Biochemist: The target is a DUF6292 domain-containing protein from Pseudonocardiaceae.

Target sequence: MDWEFDDDSAARALLAYVSKVTRALGLSGECSCVQSDGSRLGAYLALDGHLPGFADRDVALLWEEGRGWAVAVEADSAEPPFVLARLRGPVLPEPAAVARWVEGLDLVDDDRTLLAAR

Starting nanobody: QLQLQESGPGLVKPSETLSLTCTVSGGSVSEEGYYWSWIRQPPGKGLEWIGHIDSSETPNYNPSLENRVTISVDTSKNQFSLKLSSVTAADTAVYYCARQDESRVGLGYFDYRGQGTLVTVSS

Folding the sequences together gives this model.
């Protein structure tokens, strides 16, 4: 999808898409944020649970214009997040494909139960 | 057949820089779709990600170590390297280089890993 000439329209379209991804993951819309600052378009979706080896850090999906989805753990303030994997394929995959990919990431919660995105 | 081999000094003094190189044979560090990773295991503890670098030479670092870590690639030698600055005894560990499919995460998803090299930080 190419929004190079209308950033406000592109941001609204991304928000609609991210809302579909959020629902496919079984998350509330309160977990997501979409940004457009005139130079780049992105999104952030907070995930429930943690990655093994990063129990003390929040985990999120990031979407970046031109690069698509990645999973990362949060760094300390002012530092970039630690990207651990990227979803291969189209930049804007079907929401169900994103959810299936997240399901395979082996997230765990405080009960040591694997979380599944739906 | 892809093989990875770590090399570098096994003893490093406190406050100095730990420097390791991973030599890749039977494949290319420029191959798309993979992360080239450094991980370590301190004595008696679990594995810890240090960071990784992709085919575009874009690094990503564990934020617990990020201000001390540099990962780089030398495509002409088919190698990638780790530098960890200002080391202390807490950095004593077995260090591994590994390849990981960029679409997967978790310590069980390294499809090739070196045999590991012990680096001891000691006076």
């Amino acid at each position: 999808m190419d929004w190079e000439f209308d950033d406000d329209s592109a941001a609204r379209a991304l928000l609609a898409y991210v809302s579909k991804v959020t629902r496919a993951l079984g998350l509330s819309g309160e977990c997501s944020c979409v940004q457009s600052d005139g130079s780049r378009l992105g999104a952030y979706l907070a995930l429930d649970g943690h990655l093994p080896g990063f129990a003390d850090r929040d985990v999120a999906l990031l979407w970046e214009e031109g690069r698509g989805w990645a999973v990362a753990v949060e760094a300390d303030s002012a530092e970039p997040p630690f990207v651990l994997a990227r979803l291969r394929g189209p930049v804007l995959p079907e929401p169900a494909a994103v959810a299936r990919w997240v399901e395979g990431l082996d997230l765990v919660d405080d009960d040591r139960t694997l979380l599944a995105a739906r | 057949q892809l093989q990875l081999q770590e090399s570098g000094p096994g003893l490093v003094k406190p406050s100095e820089t730990l420097s390791l190189t991973c030599t890749v044979s039977g494949g290319s560090v420029s191959e798309e779709g993979y992360y080239w990773s450094w991980i370590r295991q301190p004595p008696g503890k679990g594995l810890e990600w240090i960071g990784h670098i992709d085919s575009s030479e874009t690094p990503n670092y564990n934020p617990s170590l990020e201000n001390r870590v540099t990962i780089s690639v030398d495509t002409s030698k088919n190698q990638f390297s780790l530098k960890l600055s200002s080391v202390t005894a807490a950095d004593t560990a077995v260090y591994y280089c590994a390849r990981q499919d960029e679409s997967r995460v978790g310590l069980g998803y390294f499809d090739y890993r070196g045999q590991g090299t012990l680096v001891t930080v000691s006076s």

Structural biologist: All structures and outcomes here are computed predictions, untested by experiment.

Biochemist: Numbering each chain sequentially, what do D101E and Y109P do in the nanobody's CDR3?

Structural biologist: They are predicted to impair binding severely. Originally, Asp101 forms a salt bridge with target Arg88, and Tyr109 hydrogen-bonds to target Asp106. Glutamate lengthens the acid's reach, while proline removes the hydroxyl and constrains the backbone. The variant cannot be placed reliably, and either change could be responsible.

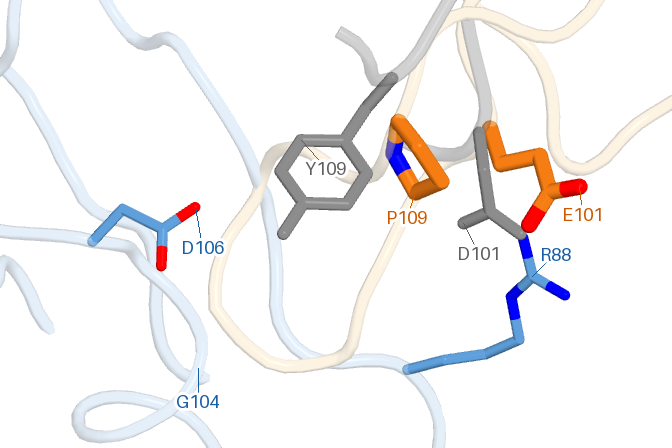
D101E and Y109P overlaid on the earlier pose, with old side chains gray, new ones orange, and target Arg88, Gly104 and Asp106 blue. Here and below, any dashes link polar atoms that lie close in one sampled model; a bond that most other predictions lack is treated as absent in the text.

Biochemist: What about Y35Q in CDR1 with S103E in CDR3?

Structural biologist: This variant outperforms the start in silico, and both changes carry forward. Glu103 keeps serine's backbone hydrogen bond to target Trp101, settles against target Leu87 and Arg88, and adds a salt bridge to that arginine and a hydrogen bond to its backbone. Gln35, like the tyrosine, only grazes the target. Elsewhere, binder Val105 gains contact with target Ala85, while binder Asn60 loses its hydrogen bond to the backbone of target Val83. The charge pairing plausibly helps, though neither change is tested alone.

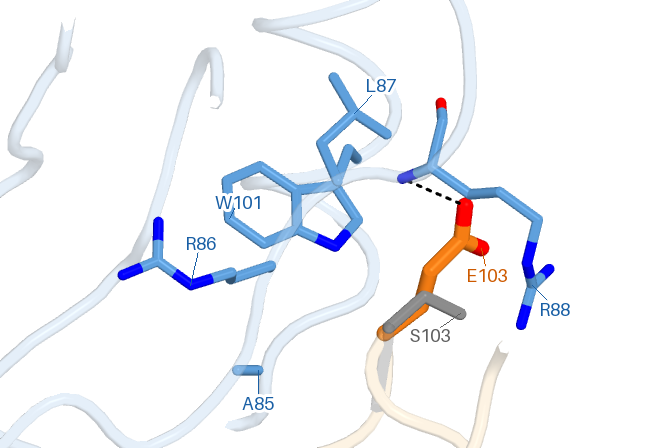
S103E with target Ala85, Arg86, Leu87, Arg88 and Trp101.

Biochemist: How do N60Y and Y61D fare in CDR2?

Structural biologist: They bring a large predicted loss against the best design so far. Asn60 rests on target Phe82 and Val83, and Tyr61 brushes that same phenylalanine. A charge beside this nonpolar patch may be costly, but there is no dependable pose to confirm it.

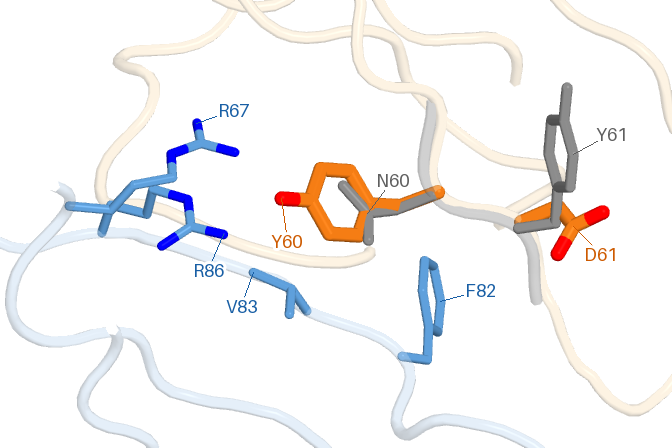
N60Y and Y61D overlaid on the earlier pose, with target Arg67, Phe82, Val83 and Arg86.

Biochemist: And N60Y with V105H in CDR3?

Structural biologist: That pair also underperforms badly in silico. Val105 sits among target Leu51, Leu84, Ala85 and Leu105, a hydrophobic setting that suits valine. Both changes put larger rings at the interface, but the variant's placement is uncertain, so contacts don't explain the loss.

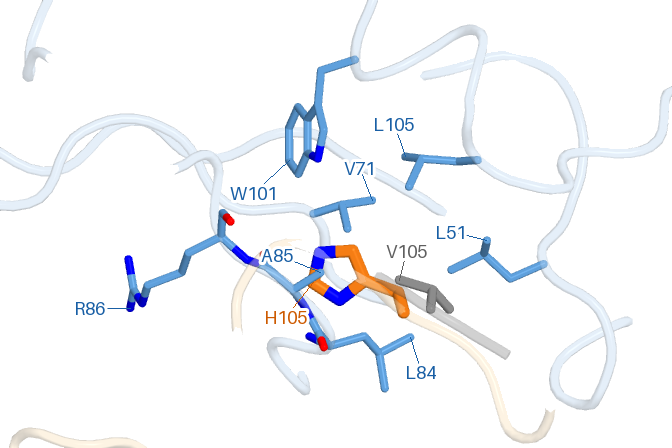
V105H overlaid on the earlier pose, near target Leu51, Leu84, Ala85 and Leu105.

Biochemist: What happens with D101W and E103A?

Structural biologist: They are predicted to be highly damaging. Both binder acids form salt bridges with target Arg88, and neither tryptophan nor alanine can do so. No convincing complex emerges, perhaps because so much complementary charge is gone.

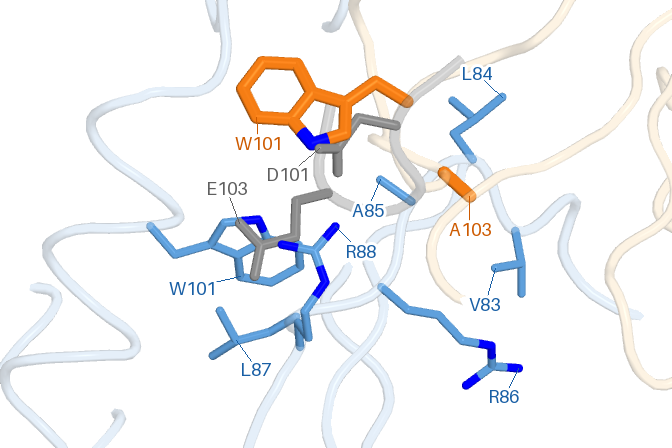
D101W and E103A overlaid on the earlier pose, near target Arg86, Leu87, Arg88 and Trp101.

Biochemist: What about H52V and N60I in CDR2?

Structural biologist: The predicted loss is large. His52 lies against target Phe82 and hydrogen-bonds to the backbone of target Val83, and Asn60 touches both residues. Valine's side chain cannot make that bond, so hydrophobicity alone may be insufficient here. Without a reliable pose, that remains an inference.

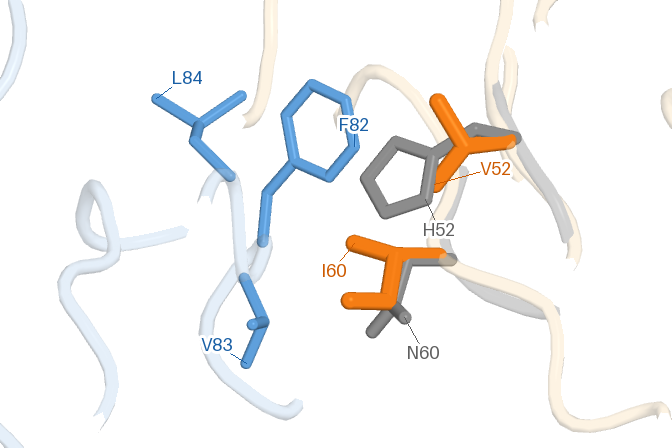
H52V and N60I overlaid on the earlier pose, with target Phe82, Val83 and Leu84.

Biochemist: Suppose Q35W accompanies N60Y?

Structural biologist: Together they are predicted to improve binding, and both join the best design so far. Where Gln35 skims the surface, Trp35 lies along the target strand from Val83 to Arg86. Tyr60 retains asparagine's contacts with target Phe82 and Val83 and adds a hydrogen bond to target Arg86. Binder Gln100 gains a hydrogen bond to the backbone of target Leu84, while binder Val105 loses contact with target Ala85. Broad rings seem to suit this strand. Since N60Y also appears in two losing variants, its value may depend on the accompanying change.

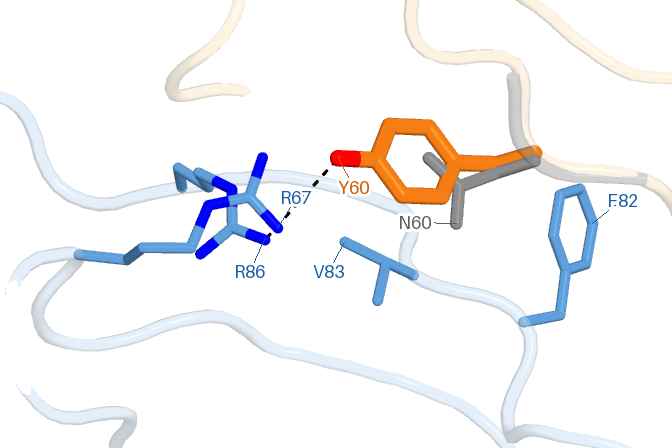
N60Y with target Arg67, Phe82, Val83 and Arg86.

Biochemist: How does Y61L with E103F compare?

Structural biologist: It underperforms sharply in silico, with no trustworthy pose. Tyr61 has little contact to lose, whereas Glu103 holds target Arg88 through packing, a hydrogen bond and a salt bridge. Phenylalanine offers bulk without charge, making it the likelier culprit, though leucine may contribute.

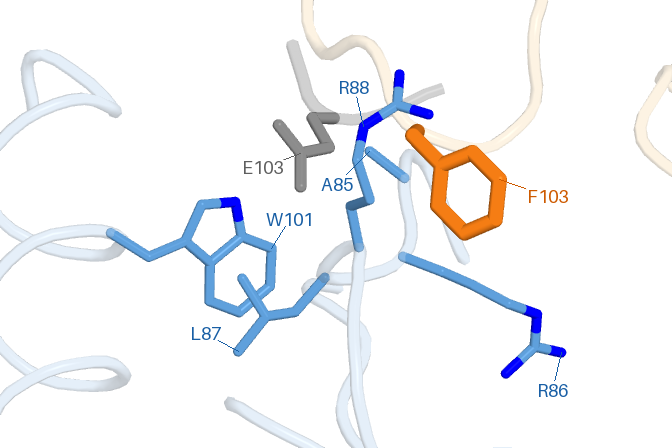
E103F with target Ala85, Arg86, Leu87, Arg88 and Trp101.

Biochemist: And D101E with E103S?

Structural biologist: These are predicted to impair binding greatly. Both original side chains pair with target Arg88. Serine removes one charge and glutamate extends the other by a carbon, which may upset the arrangement around the arginine. The new contacts cannot be assigned with confidence.

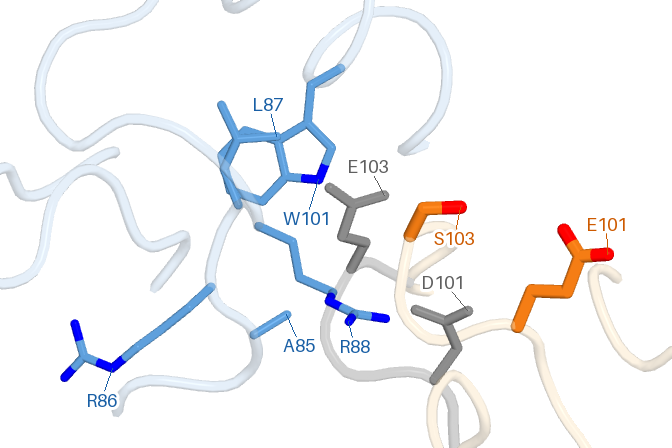
D101E and E103S near target Arg86, Leu87, Arg88 and Trp101.

Biochemist: What do Y61W and V105H give?

Structural biologist: A predicted gain, so both are kept. Tyr61 only brushes target Phe82, but Trp61 rests on target Pro80, and aromatic rings often pair well with proline. His105 keeps valine's contacts with target Leu51 and Leu84, trades target Leu105 for Pro52 and Phe54, and hydrogen-bonds to the backbone of that Pro52. Binder Tyr60 also gains a hydrogen bond to target Arg67. Either change could supply the benefit. V105H loses earlier in a design lacking Trp35 and Trp61, so context seems to matter.

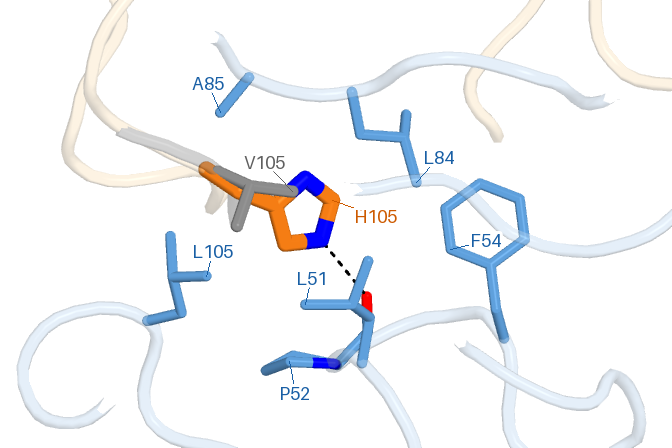
V105H with target Leu51, Pro52, Phe54, Leu84, Ala85 and Leu105.

Biochemist: What about Y60W with E102D?

Structural biologist: The pair is predicted to be very damaging, and its placement is unresolved. Tyr60 hydrogen-bonds to target Arg67 and Arg86. In CDR3, Glu102 pairs backbone to backbone with target Arg86 and forms a salt bridge with target Arg88. Tryptophan lacks the hydroxyl and aspartate has less reach, so preserving aromaticity and charge may not preserve the geometry.

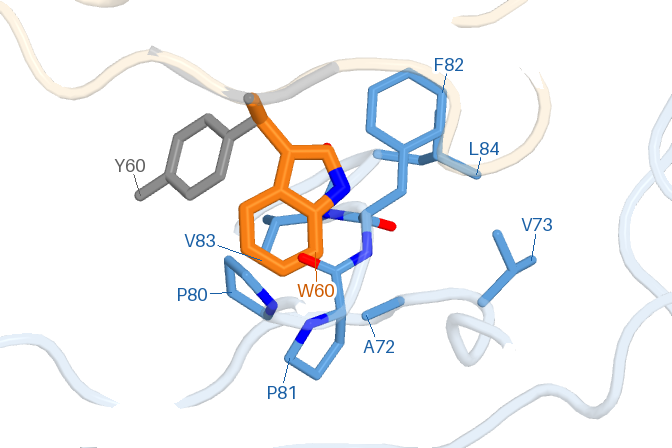
Y60W overlaid on the earlier pose, near target Pro80, Pro81, Phe82 and Val83.

Biochemist: And E102F with R104I, both in CDR3?

Structural biologist: That is a large predicted loss. Phenylalanine cannot replace Glu102's salt bridge to target Arg88. Arg104 makes only glancing contact with target Leu84 and Ala85, though isoleucine might alter the loop's shape. No clear pose is available to separate these possibilities.

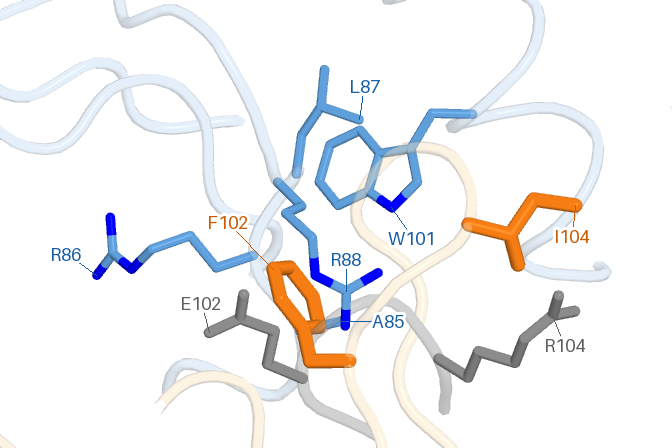
E102F and R104I overlaid on the earlier pose, near target Ala85, Arg86, Leu87 and Arg88.

Biochemist: What if Y60N and W61Y restore the starting CDR2?

Structural biologist: The variant heavily underperforms the best design so far in silico. It gives up the tyrosine that reaches target Arg67 and Arg86 and the tryptophan that covers target Pro80, and it no longer docks convincingly. Earlier designs do dock with Asn60 and Tyr61, so those contacts are probably only part of the explanation.

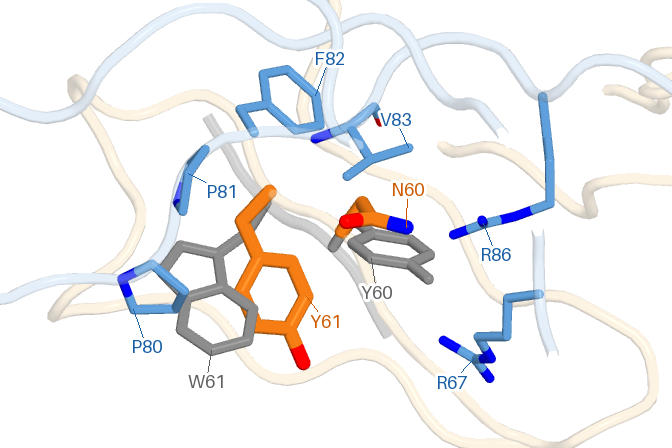
Y60N and W61Y overlaid on the earlier pose, near target Arg67, Pro80, Phe82 and Arg86.

Biochemist: How about W35Y and Y60L?

Structural biologist: They are predicted to impair binding markedly. Tyrosine has less surface than Trp35 to lay along target Val83 to Arg86, and it hardly engages them in the starting design. Leucine cannot reproduce Tyr60's hydrogen bonds. Both could matter, but the modelled complex is too uncertain to tell.

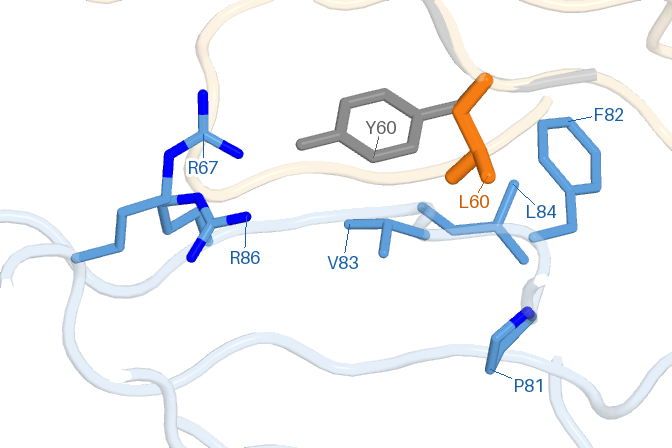
Y60L overlaid on the earlier pose, near target Arg67, Phe82, Val83 and Arg86.

Biochemist: And Y60A with R104I?

Structural biologist: Another large predicted loss, without a credible pose. Alanine removes both the ring that meets target Phe82 and Val83 and the hydroxyl suited to the nearby arginines. R104I occurs only in losing variants, so it cannot be assumed harmless despite Arg104's sparse contact.

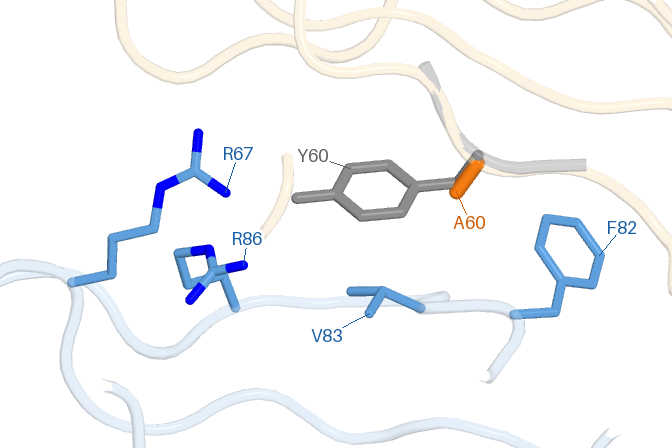
Y60A overlaid on the earlier pose, with target Arg67, Phe82, Val83 and Arg86.

Biochemist: What does D101E do alongside H105V?

Structural biologist: This variant underperforms in silico, though less drastically. Glu101 makes no lasting target contact, whereas Asp101 pairs with target Arg88. That arginine also loses its salt bridge to binder Glu103 and its hydrogen bond to the backbone of binder Gly33. Val105 touches target Leu51, Leu84 and Leu105 but lacks histidine's contacts with target Pro52 and Phe54. New packing between binder Trp49 and target Leu84 apparently fails to compensate.

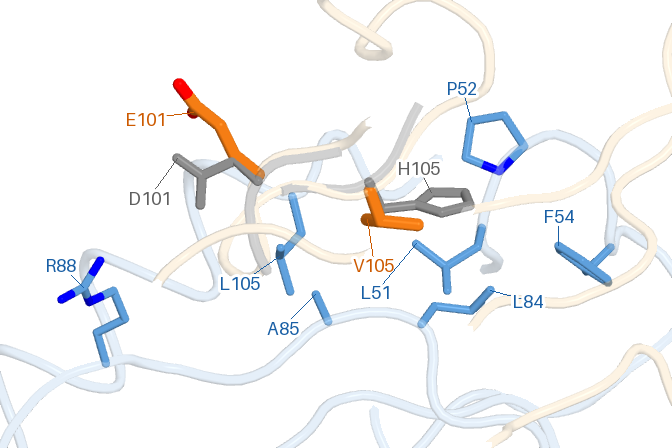
D101E and H105V near target Leu51, Pro52, Phe54, Leu84 and Arg88.

Biochemist: And Y60N alongside H105V?

Structural biologist: That combination is predicted to be strongly damaging. Asn60 still meets target Phe82 and Val83, but the hydrogen bonds to target Arg67 and Arg86 disappear. Val105 again sits among the target's leucines, without the bond to target Pro52. Both positions retain packing, which suggests that the larger rings and their hydrogen bonds matter.

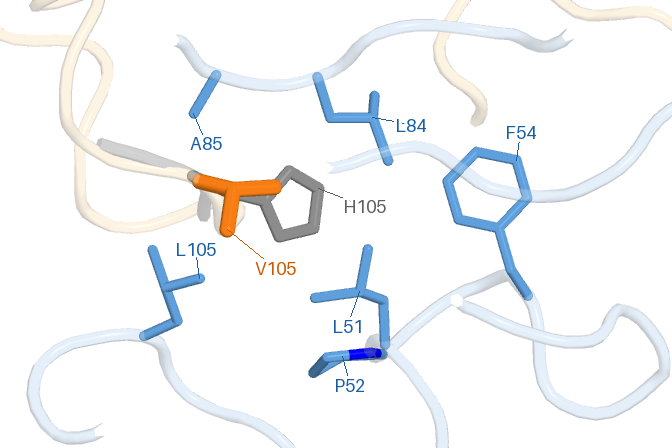
H105V with target Leu51, Pro52, Phe54, Leu84, Ala85 and Leu105.

Biochemist: Which design is best overall?

Structural biologist: The one carrying Y35W, N60Y, Y61W, S103E and V105H. It far outperforms the start in silico, and its interface is predicted with confidence.

Final sequence: QLQLQESGPGLVKPSETLSLTCTVSGGSVSEEGYWWSWIRQPPGKGLEWIGHIDSSETPYWNPSLENRVTISVDTSKNQFSLKLSSVTAADTAVYYCARQDEERHGLGYFDYRGQGTLVTVSS

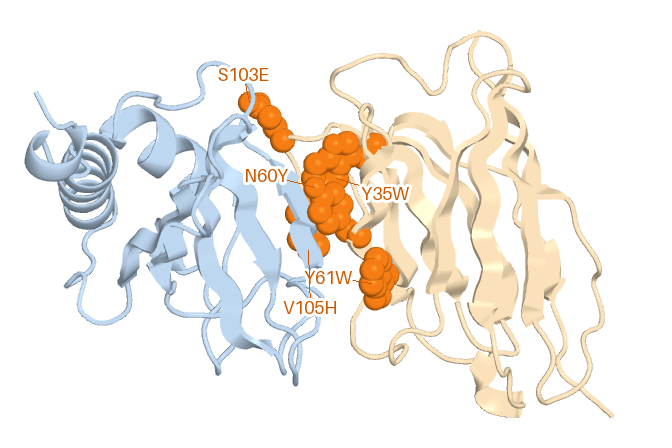
The final complex, with the target pale blue, the binder pale orange and side chains that differ from the start as orange spheres.

Biochemist: So what does this target want from a binder?

Structural biologist: The predictions favor covering the target from Phe82 to Arg88, with aromatic rings along the strand and acids around Arg88. Binder Trp35 lies along the strand, while His52 and the backbone of Glu102 hydrogen-bond to its main chain. Framework Trp49, Asn62 and Pro63 gather around target Phe82. Binder Asp101, Glu102 and Glu103 all form salt bridges with target Arg88, and their lengths appear to matter as well as their charge.

They also favor rings that both pack and hydrogen-bond: binder Tyr60 reaching target Arg67 and Arg86, and binder His105 reaching the backbone of target Pro52. Binder Trp61 extends the interface to target Pro80, and binder Asp54 pairs with target Arg67.

They argue against removing or resizing the binder's acids at 101 to 103, putting purely aliphatic side chains at 52 and 60, or placing an acid at 61. Because the changes come in pairs, these preferences are best read as support for the combination, with less certainty about any single residue.